The target is a cyclic nucleotide-binding domain-containing protein from a Xanthomonadales bacterium.

Target sequence: MPYAPIDILKFLDGSHGFVRYSKGKEIFREGEPGDRMFVIVEGEVRLSINGQQLAVEYPGGIVGEMSLIEQADRSATASALTNCVLAPLDLAGFKNLVAREPQFAIQVMQVLSRRLRMANEVLNLY

Starting antibody Fv, with heavy (HC) and light (LC) chains each numbered sequentially: VH: QVQLQQPGAEVVKPGASVRLSCKASGYIFTYYVMNWVKQRPGQGLEWIGNIYPGKSYTNHNEKFKSKATLTADTSSSTAYMQLSSLTSDDSAVYYCARDLYGQLVFEYWGQGTTLTVSS VL: DVQMTQSPASLSVSVGETVTITCRASENIDNFLAWYQQKQGKSPQLLVYAASKLEAGVPSRFSGSGSGTQYSLKINSLQSEDFGSYYCQHVYDYPFTFGSGTKLEIK

Predicted starting complex, target first:
């Protein structure tokens, strides 16, 4: 499919474990320790490095996955562009969800593949 | 190449509704944000709102929240804006504009539709 | 809402001159600012994003600068095709407001 609908969201437990961020709040900061990713349930999240915007993620998107996957400090700052509802997922939760629903892993990879294709498209426009 | 095709003109009566179209080609429609902008004759630009077409997720300038409804049809790669309860203040050129990925600024613009609200 | 105060409103200049157009935001917008050119009867075209990055195909005589609340667009060695209207816009927070515009005319 050329796009992923809100399929990632259907693998999450309803509202249990959801966290809310008001518009303008920082979700995490570049250089901080991080042990979880977030799936965006509602709202939009801005990603930046050194004050330079990298991307805006919307419902069904993910942020913070690099810290989770690489077990490293946050590589970017995430802030709420709008009021947001996020679903946190630590490594154990990620592994458990993949074990129950392997399609979840495919959809995470599809989001990342889309980002890579769009980054390559910008670089190749010359 | 990226193209955003809009009809050139629409003439409508006060109190009616109109649905303006923006047909996209040359890119993957669901990968980008579509914005709508109003420009009255001899005036500046006003941002109306945007839509993420794959999710039908929208944001509006509060000024236009009750006036404009944003939708998209992913099968035809077409974004729509419906304007309701039209008055002479709604007479303007309306642009659709696609963002520069990840930056929210408007990289590609349609040619605009000139809306005339006239009795 | 973030307000954008753009100046001057109009400017009459000759080909070959250097022009500076400014925008002031009512609050810090962290370089989330674009500049657009609109020739009469045409749709706007992106010139600069992220305050200082040139869009592909834009001549190097255009440059953007600034930070915080103060931003500028500079046009060195003005060409005949540069006449038209110029708008700044922030994309820091919703709504994404534009400056009122600067009309650049041949002297």
């Amino acid at each position: 499919m050329p796009y992923a609908p809100i399929d990632i969201l259907k693998f999450l437990d309803g509202s249990h474990g959801f966290v809310r961020y008001s518009k303008g709040k920082e979700i995490f900061r570049e250089g901080e320790p991080g042990d979880r990713m977030f799936v965006i349930v509602e709202g939009e999240v801005r990603l930046s490095i050194n004050g330079q915007q990298l991307a805006v993620e919307y419902p069904g998107g993910i942020v913070g996955e690099m810290s989770l996957i690489e077990q490293a400090d946050r590589s970017a700052t995430a802030s709420a562009l709008t009021n947001c509802v996020l679903a946190p997922l630590d490594l154990a939760g990620f592994k458990n969800l993949v074990a129950r629903e392997p399609q979840f892993a495919i959809q995470v990879m599809q989001v990342l593949s889309r980002r890579l294709r769009m980054a390559n498209e910008v670089l190749n426009l010359y | 190449q990226v193209q955003l095709q809009q009809p050139g003109a629409e003439v409508v009566k006060p109190g009616a509704s109109v649905r303006l179209s923006c047909k996209a080609s040359g890119y993957i429609f669901t990968y980008y944000v579509m914005n709508w902008v109003k420009q009255r004759p001899g005036q500046g630009l006003e941002w109306i709102g945007n839509i993420y077409p794959g999710k039908s997720y929208t944001n509006h300038n509060e000024k236009f929240k009750s006036k404009a409804t944003l939708t998209a049809d992913t099968s035809s790669s077409t974004a729509y804006m419906q304007l309701s309860s039209l008055t002479s203040d709604d007479s303007a050129v309306y642009y659709c504009a696609r963002d520069l990925y990840g930056q929210l600024v408007f990289e590609y613009w349609g040619q605009g539709t000139t809306l005339t609200v006239s009795s | 809402d973030v307000q954008m105060t753009q100046s001057p409103a109009s400017l009459s200049v000759s080909v070959g001159e250097t022009v500076t157009i400014t925008c002031r935001a009512s609050e810090n917008i962290d370089n989330f600012l674009a500049w657009y050119q609109q020739k009469q009867g045409k749709s706007p075209q992106l010139l600069v994003y992220a305050a200082s990055k040139l869009e592909a195909g834009v001549p190097s005589r255009f440059s953007g600068s600034g930070s915080g609340t103060q931003y500028s667009l500079k046009i060195n060695s003005l060409q005949s095709e540069d006449f038209g209207s110029y708008y700044c816009q922030h994309v820091y927070d919703y709504p994404f407001t534009f400056g009122s515009g600067t009309k650049l005319e041949i002297k």

Nothing was measured: all structures and effects on binding are computed predictions.

## Design 1: HC Y31D

HC Y31, in CDR-H1, lay against R114 on a target helix. With Y31D, predicted affinity rose, and this became the working design. The aspartate kept that contact and added a salt bridge, so pairing with the arginine's charge probably explained the gain. The HC T30 backbone also hydrogen-bonded to target Y58, and HC Y101 reached target R115.

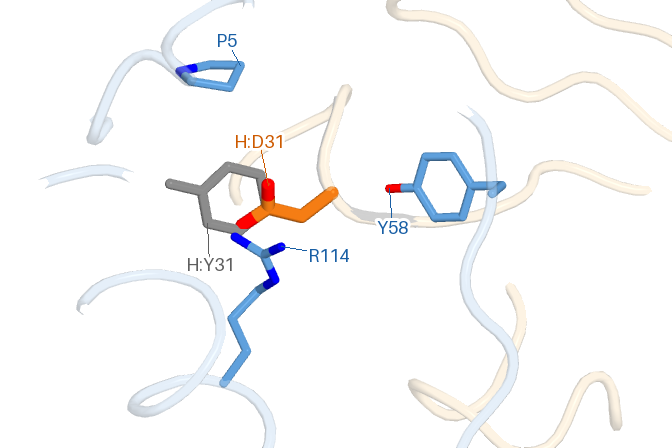
HC Y31D near target Y58 and R114, with the old binder overlaid on the new pose (old side chain gray, new orange, target blue). Dashes in these pictures mark polar contacts in a single prediction; some don't hold up in repeat predictions, and the text doesn't count them.

## Design 2: HC Q103N

HC Q103, in CDR-H3, hydrogen-bonded with Q53 on a target strand. Against the working design, Q103N was predicted to bind far more weakly, and it was dropped. No reliable pose emerged. The shorter amide may have fitted poorly here, but there were no contacts to check.

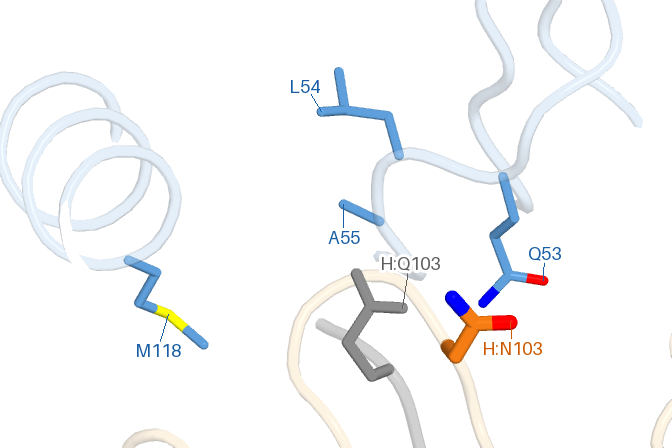
HC Q103N with target Q53, L54, A55 and M118.

## Design 3: HC L104M

HC L104, also in CDR-H3, rested on target V56. The model gave essentially unaltered binding for L104M, so leucine stayed. Methionine also met V56, although HC Y101 lost target R115. Either hydrophobic side chain apparently served to cover the valine.

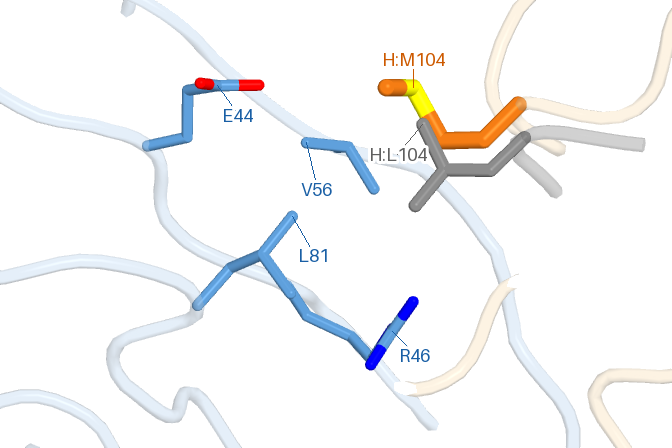
HC L104M with target E44, R46, V56 and L81.

## Design 4: LC L54F/V91Y

LC L54, in CDR-L2, had no lasting target contact, while LC V91, in CDR-L3, hydrogen-bonded through its backbone to target R46. The predicted verdict on L54F/V91Y was destabilizing for binding, and the pair was discarded. F54 made no steady contact either, Y91 kept the backbone bond, and HC Y101 lost target R115. That loss had been harmless in design 3, so the contacts left the decline unexplained.

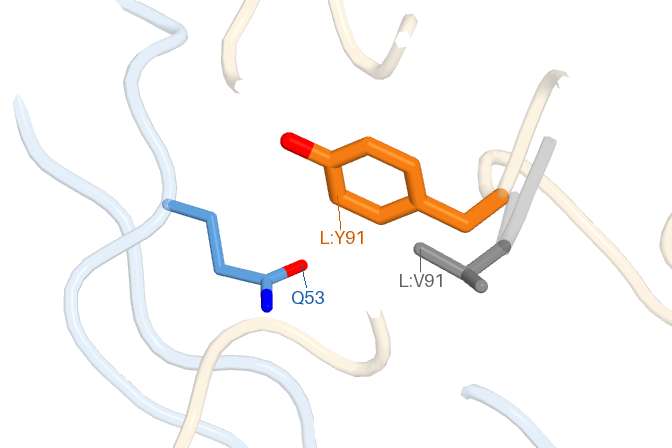
LC V91Y with target Q53.

## Design 5: LC S52R

LC S52, in CDR-L2, had no stable contact with the target. With S52R, predicted affinity stayed about where it was, and serine was retained. The arginine found no partner either. Elsewhere, HC D31 gained a salt bridge to target R117 and HC Y101 traded target R115 for V122, while HC T30 lost its hydrogen bond. These shifts may have cancelled out.

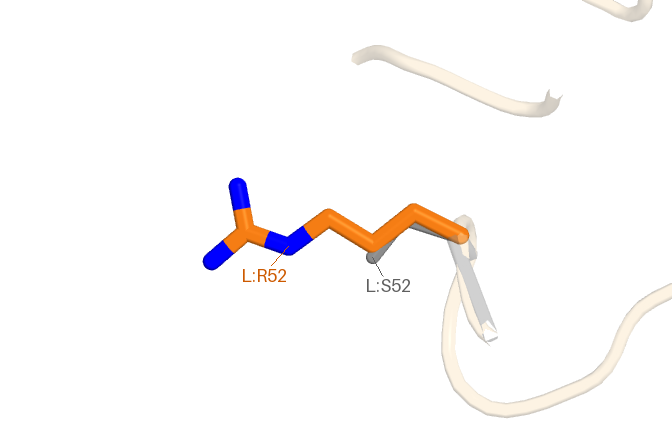
LC S52R, with the old binder overlaid on the new pose and no target residue near enough to draw.

## Design 6: HC N59D/L104D

HC N59, in CDR-H2, hydrogen-bonded to target E44, and HC L104 covered target V56. Compared with the working design, N59D/L104D was far weaker in the model and was rejected. The complex could not be placed with confidence. One carboxylate may have been repelled by E44 and the other ill suited to a hydrophobic patch, but their effects could not be separated.

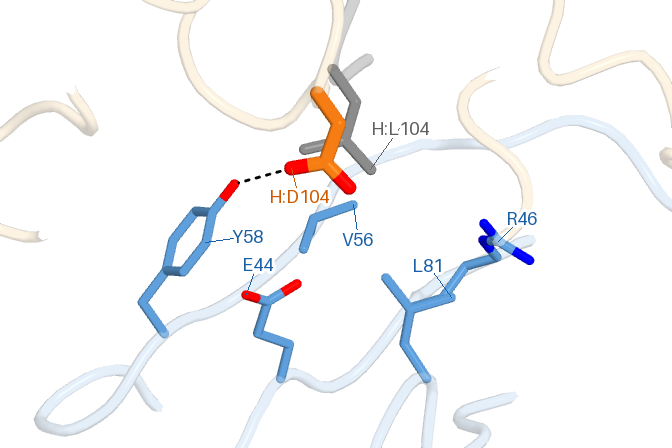
HC L104D with target E44, R46, V56 and L81.

## Design 7: LC Y94E

LC Y94, in CDR-L3, hydrogen-bonded to target E44 and lay across E44, L81 and T82. The model gave impaired binding for Y94E, so tyrosine stayed. Glutamate still touched T82 and gained a backbone hydrogen bond to target K23, but it lost L81 and put negative charge beside E44. Repulsion and lost aromatic packing were the likely costs. HC T30 and Y101 also lost target Y58 and R115, respectively.

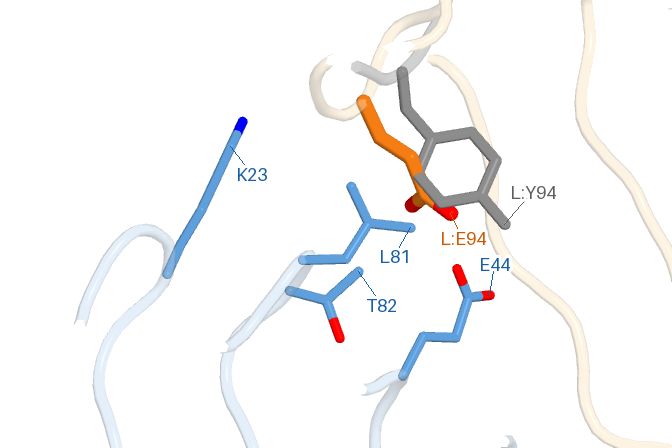
LC Y94E with target K23, E44, L81 and T82.

## Design 8: HC Q103H and LC F32L

HC Q103 hydrogen-bonded with target Q53, and LC F32, in CDR-L1, sat against target R46 and Q53. Together, Q103H/F32L was predicted to stabilize binding, and both mutations entered the working design. Leucine kept the phenylalanine's partners, histidine only grazed target Q53 and V122, and HC D31 gained a salt bridge to target R117.

Thus the Q103 hydrogen bonds were dispensable here, and their loss alone could hardly explain design 2. The new bridge may have helped, though it brought no net gain in design 5. Neither mutation could be credited alone.

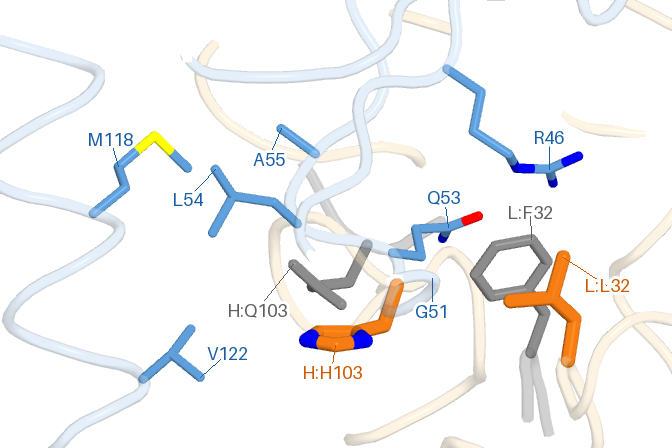
LC F32L and HC Q103H with target R46, Q53, M118 and V122.

## Design 9: LC Y94D

LC Y94 was the tyrosine bridging target E44, L81 and T82. With Y94D, predicted affinity fell sharply, and the mutation was discarded. No dependable pose was found. As with glutamate, the likely trouble was an acid near E44 in place of a ring and a hydrogen-bond donor.

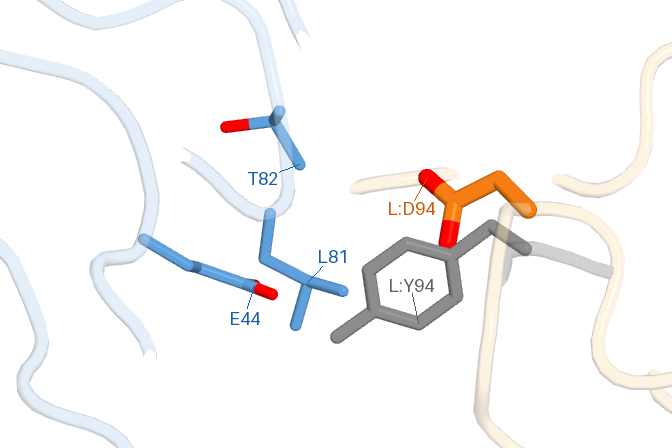
LC Y94D with target E44, L81 and T82.

## Design 10: HC G102M/L104R

In CDR-H3, the HC G102 backbone hydrogen-bonded to target Q53, and HC L104 touched target V56. Relative to the working design, G102M/L104R was computed to be weaker and was not kept.

Methionine met target A55 and R115 and made a backbone bond with V56. Arginine touched target V56 and L81 and formed a salt bridge with E44. HC H103 and LC D30 also gained polar contacts. However, HC N59 lost target E44, HC D31 lost R117, and LC L32 lost R46. The larger side chains may have gained their contacts by displacing better ones.

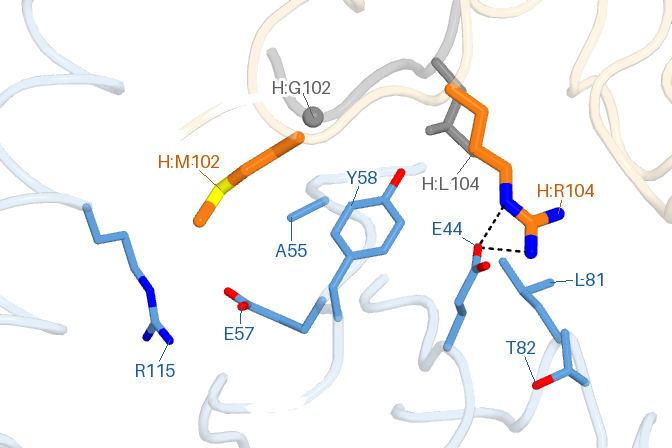
HC G102M/L104R with target E44, A55, L81 and R115.

## Design 11: HC Y101F and LC D93N

HC Y101, in CDR-H3, lay along target M118, A119 and V122, while LC D93, in CDR-L3, formed a salt bridge with target K23. The model returned impaired binding for Y101F/D93N, and neither was adopted. Phenylalanine kept only M118, asparagine merely brushed target L81, and HC D31 lost its bridge to target R114. Reduced helix coverage, lost charge pairing or both could have been responsible.

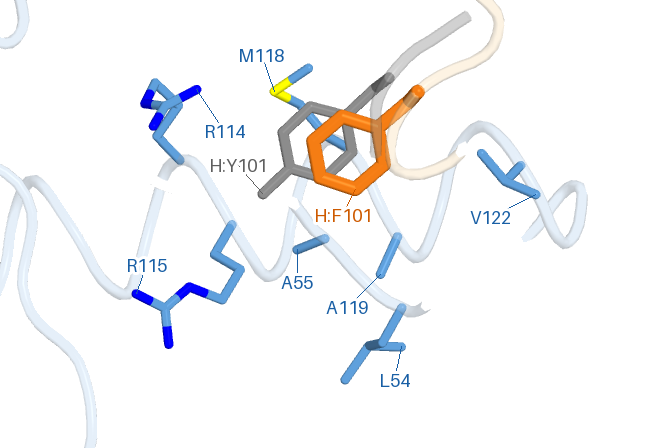
HC Y101F with target R114, M118, A119 and V122.

## Design 12: HC Y52G and LC Y49W

HC Y52, in CDR-H2, hydrogen-bonded to target E44 and leaned on E44 and Y58. LC Y49, in the framework, only skimmed target V122. The predicted verdict on Y52G/Y49W was roughly neutral, so the working design stood.

Glycine lost the tyrosine's contacts, but tryptophan settled against V122, HC Y57 met target Y58, and HC I28 reached target Y3. HC G102 switched its backbone bond from target Q53 to V56, while HC D31 lost target R117 and HC Y101 lost A119. Gains plausibly offset losses.

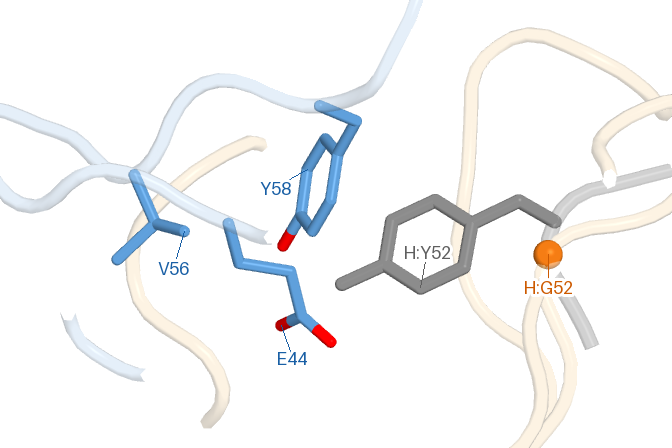
HC Y52G with target E44, V56 and Y58.

## Design 13: HC D31Y and LC L32N

HC D31 paired with target R114 and R117 and touched M118, while LC L32 rested against target R46 and Q53. With D31Y/L32N, predicted affinity dropped steeply, and both were rejected. The pose was too uncertain to read. Design 1 suggested that restoring tyrosine cost something, but the starting antibody had tolerated it, so the polar replacement for leucine may also have mattered.

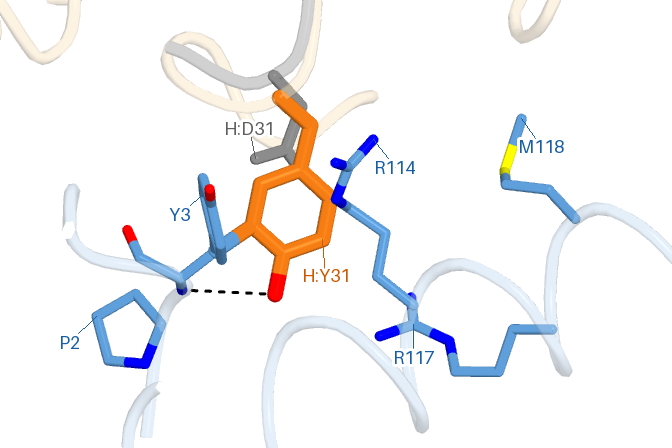
HC D31Y with target Y3, R114, R117 and M118.

## Design 14: HC Y32N/K55W

HC Y32, in CDR-H1, touched target M118 and hydrogen-bonded to E121. HC K55, in CDR-H2, formed a salt bridge with target D7 and touched Y58. Against the working design, Y32N/K55W was predicted to be weaker and was set aside. Asparagine hardly reached M118, and tryptophan spread over target I6, L9, P59 and G60 without the bridge. HC D31 lost its bridge to target R114, and HC Y101 lost A119. The added packing apparently did not repay these losses.

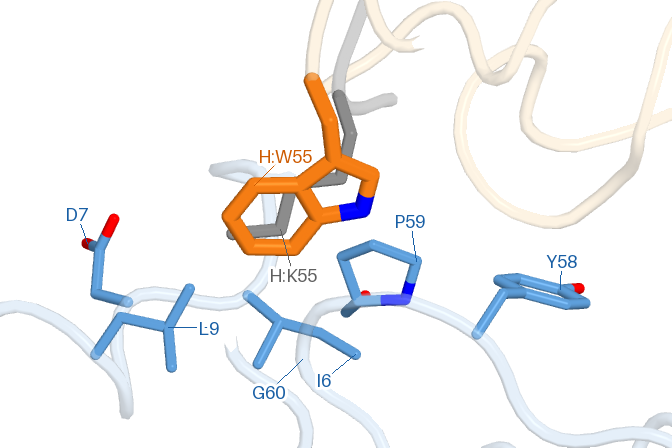
HC K55W with target I6, D7, L9, P59 and G60.

## Design 15: HC K55Y/G102Y

HC K55 paired with target D7, and the HC G102 backbone bonded to target Q53. The model gave severely impaired binding for K55Y/G102Y, so neither was kept. No trustworthy pose resulted. Lost charge at HC 55 would fit design 14, and crowding at HC 102 would fit design 10, but neither was tested alone.

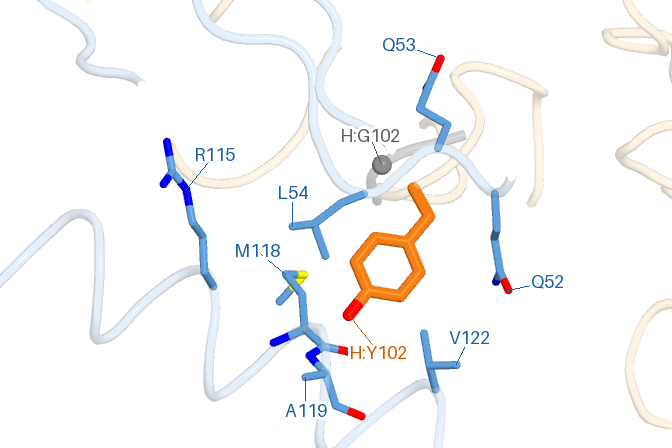
HC G102Y with target Q53, L54, R115 and M118.

## Design 16: HC G54A/K55R

HC G54, in CDR-H2, had no persistent target contact, and its neighbor K55 engaged target D7 and Y58. G54A/K55R was predicted to stabilize binding and became the working design. Arginine preserved the D7 salt bridge and lay against target P59 instead of Y58. Alanine made no steady contact. Arginine may have combined charge with better packing, or alanine may have stiffened the loop.

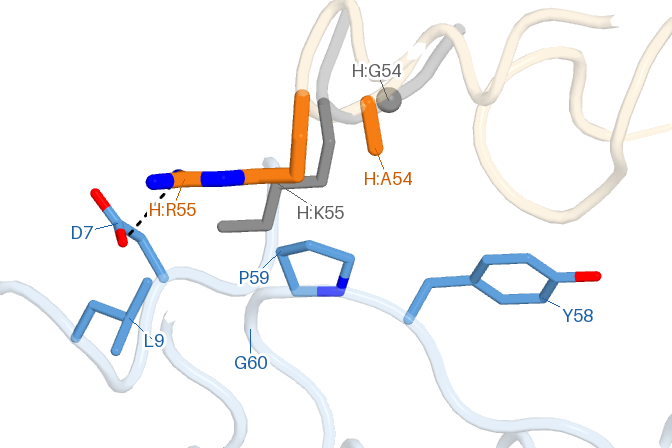
HC G54A/K55R with target D7, Y58 and P59.

## What the target wants

Design 16 was the best overall, carrying HC Y31D/G54A/K55R/Q103H and LC F32L. It had a confidently modelled interface and was predicted to bind far better than the starting antibody.

Final sequence: VH: QVQLQQPGAEVVKPGASVRLSCKASGYIFTDYVMNWVKQRPGQGLEWIGNIYPARSYTNHNEKFKSKATLTADTSSSTAYMQLSSLTSDDSAVYYCARDLYGHLVFEYWGQGTTLTVSS VL: DVQMTQSPASLSVSVGETVTITCRASENIDNLLAWYQQKQGKSPQLLVYAASKLEAGVPSRFSGSGSGTQYSLKINSLQSEDFGSYYCQHVYDYPFTFGSGTKLEIK

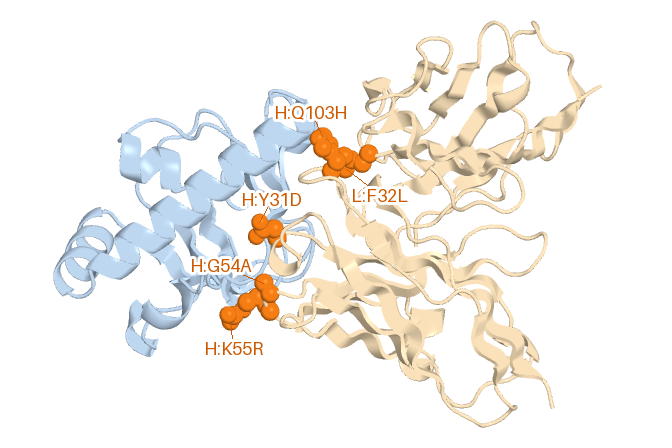
The final complex, with the target pale blue, the binder pale orange and side chains that differ from the start as orange spheres.

The predictions favored matched charges: an acid at HC 31 for target R114 and R117 and, less directly, a base at HC 55 for target D7 and an acid at LC 93 for target K23. They favored keeping tyrosines at HC 32 and 101 along the target helix from M118 to V122, and leucine or methionine at HC 104 over target V56. Around target E44, the preferred partners were neutral hydrogen-bond donors: HC Y57, HC N59 and LC Y94. Backbone bonds from LC V91 and Y92 held target R46, and one from HC G102 held target Q53, which LC L32 also covered.

The predictions argued against acids near target E44, especially at LC 94, and against asparagine at HC 103. Bulk at HC 102, charge at HC 104 and aromatics at HC 55 also fared poorly, although each was seen only alongside another mutation.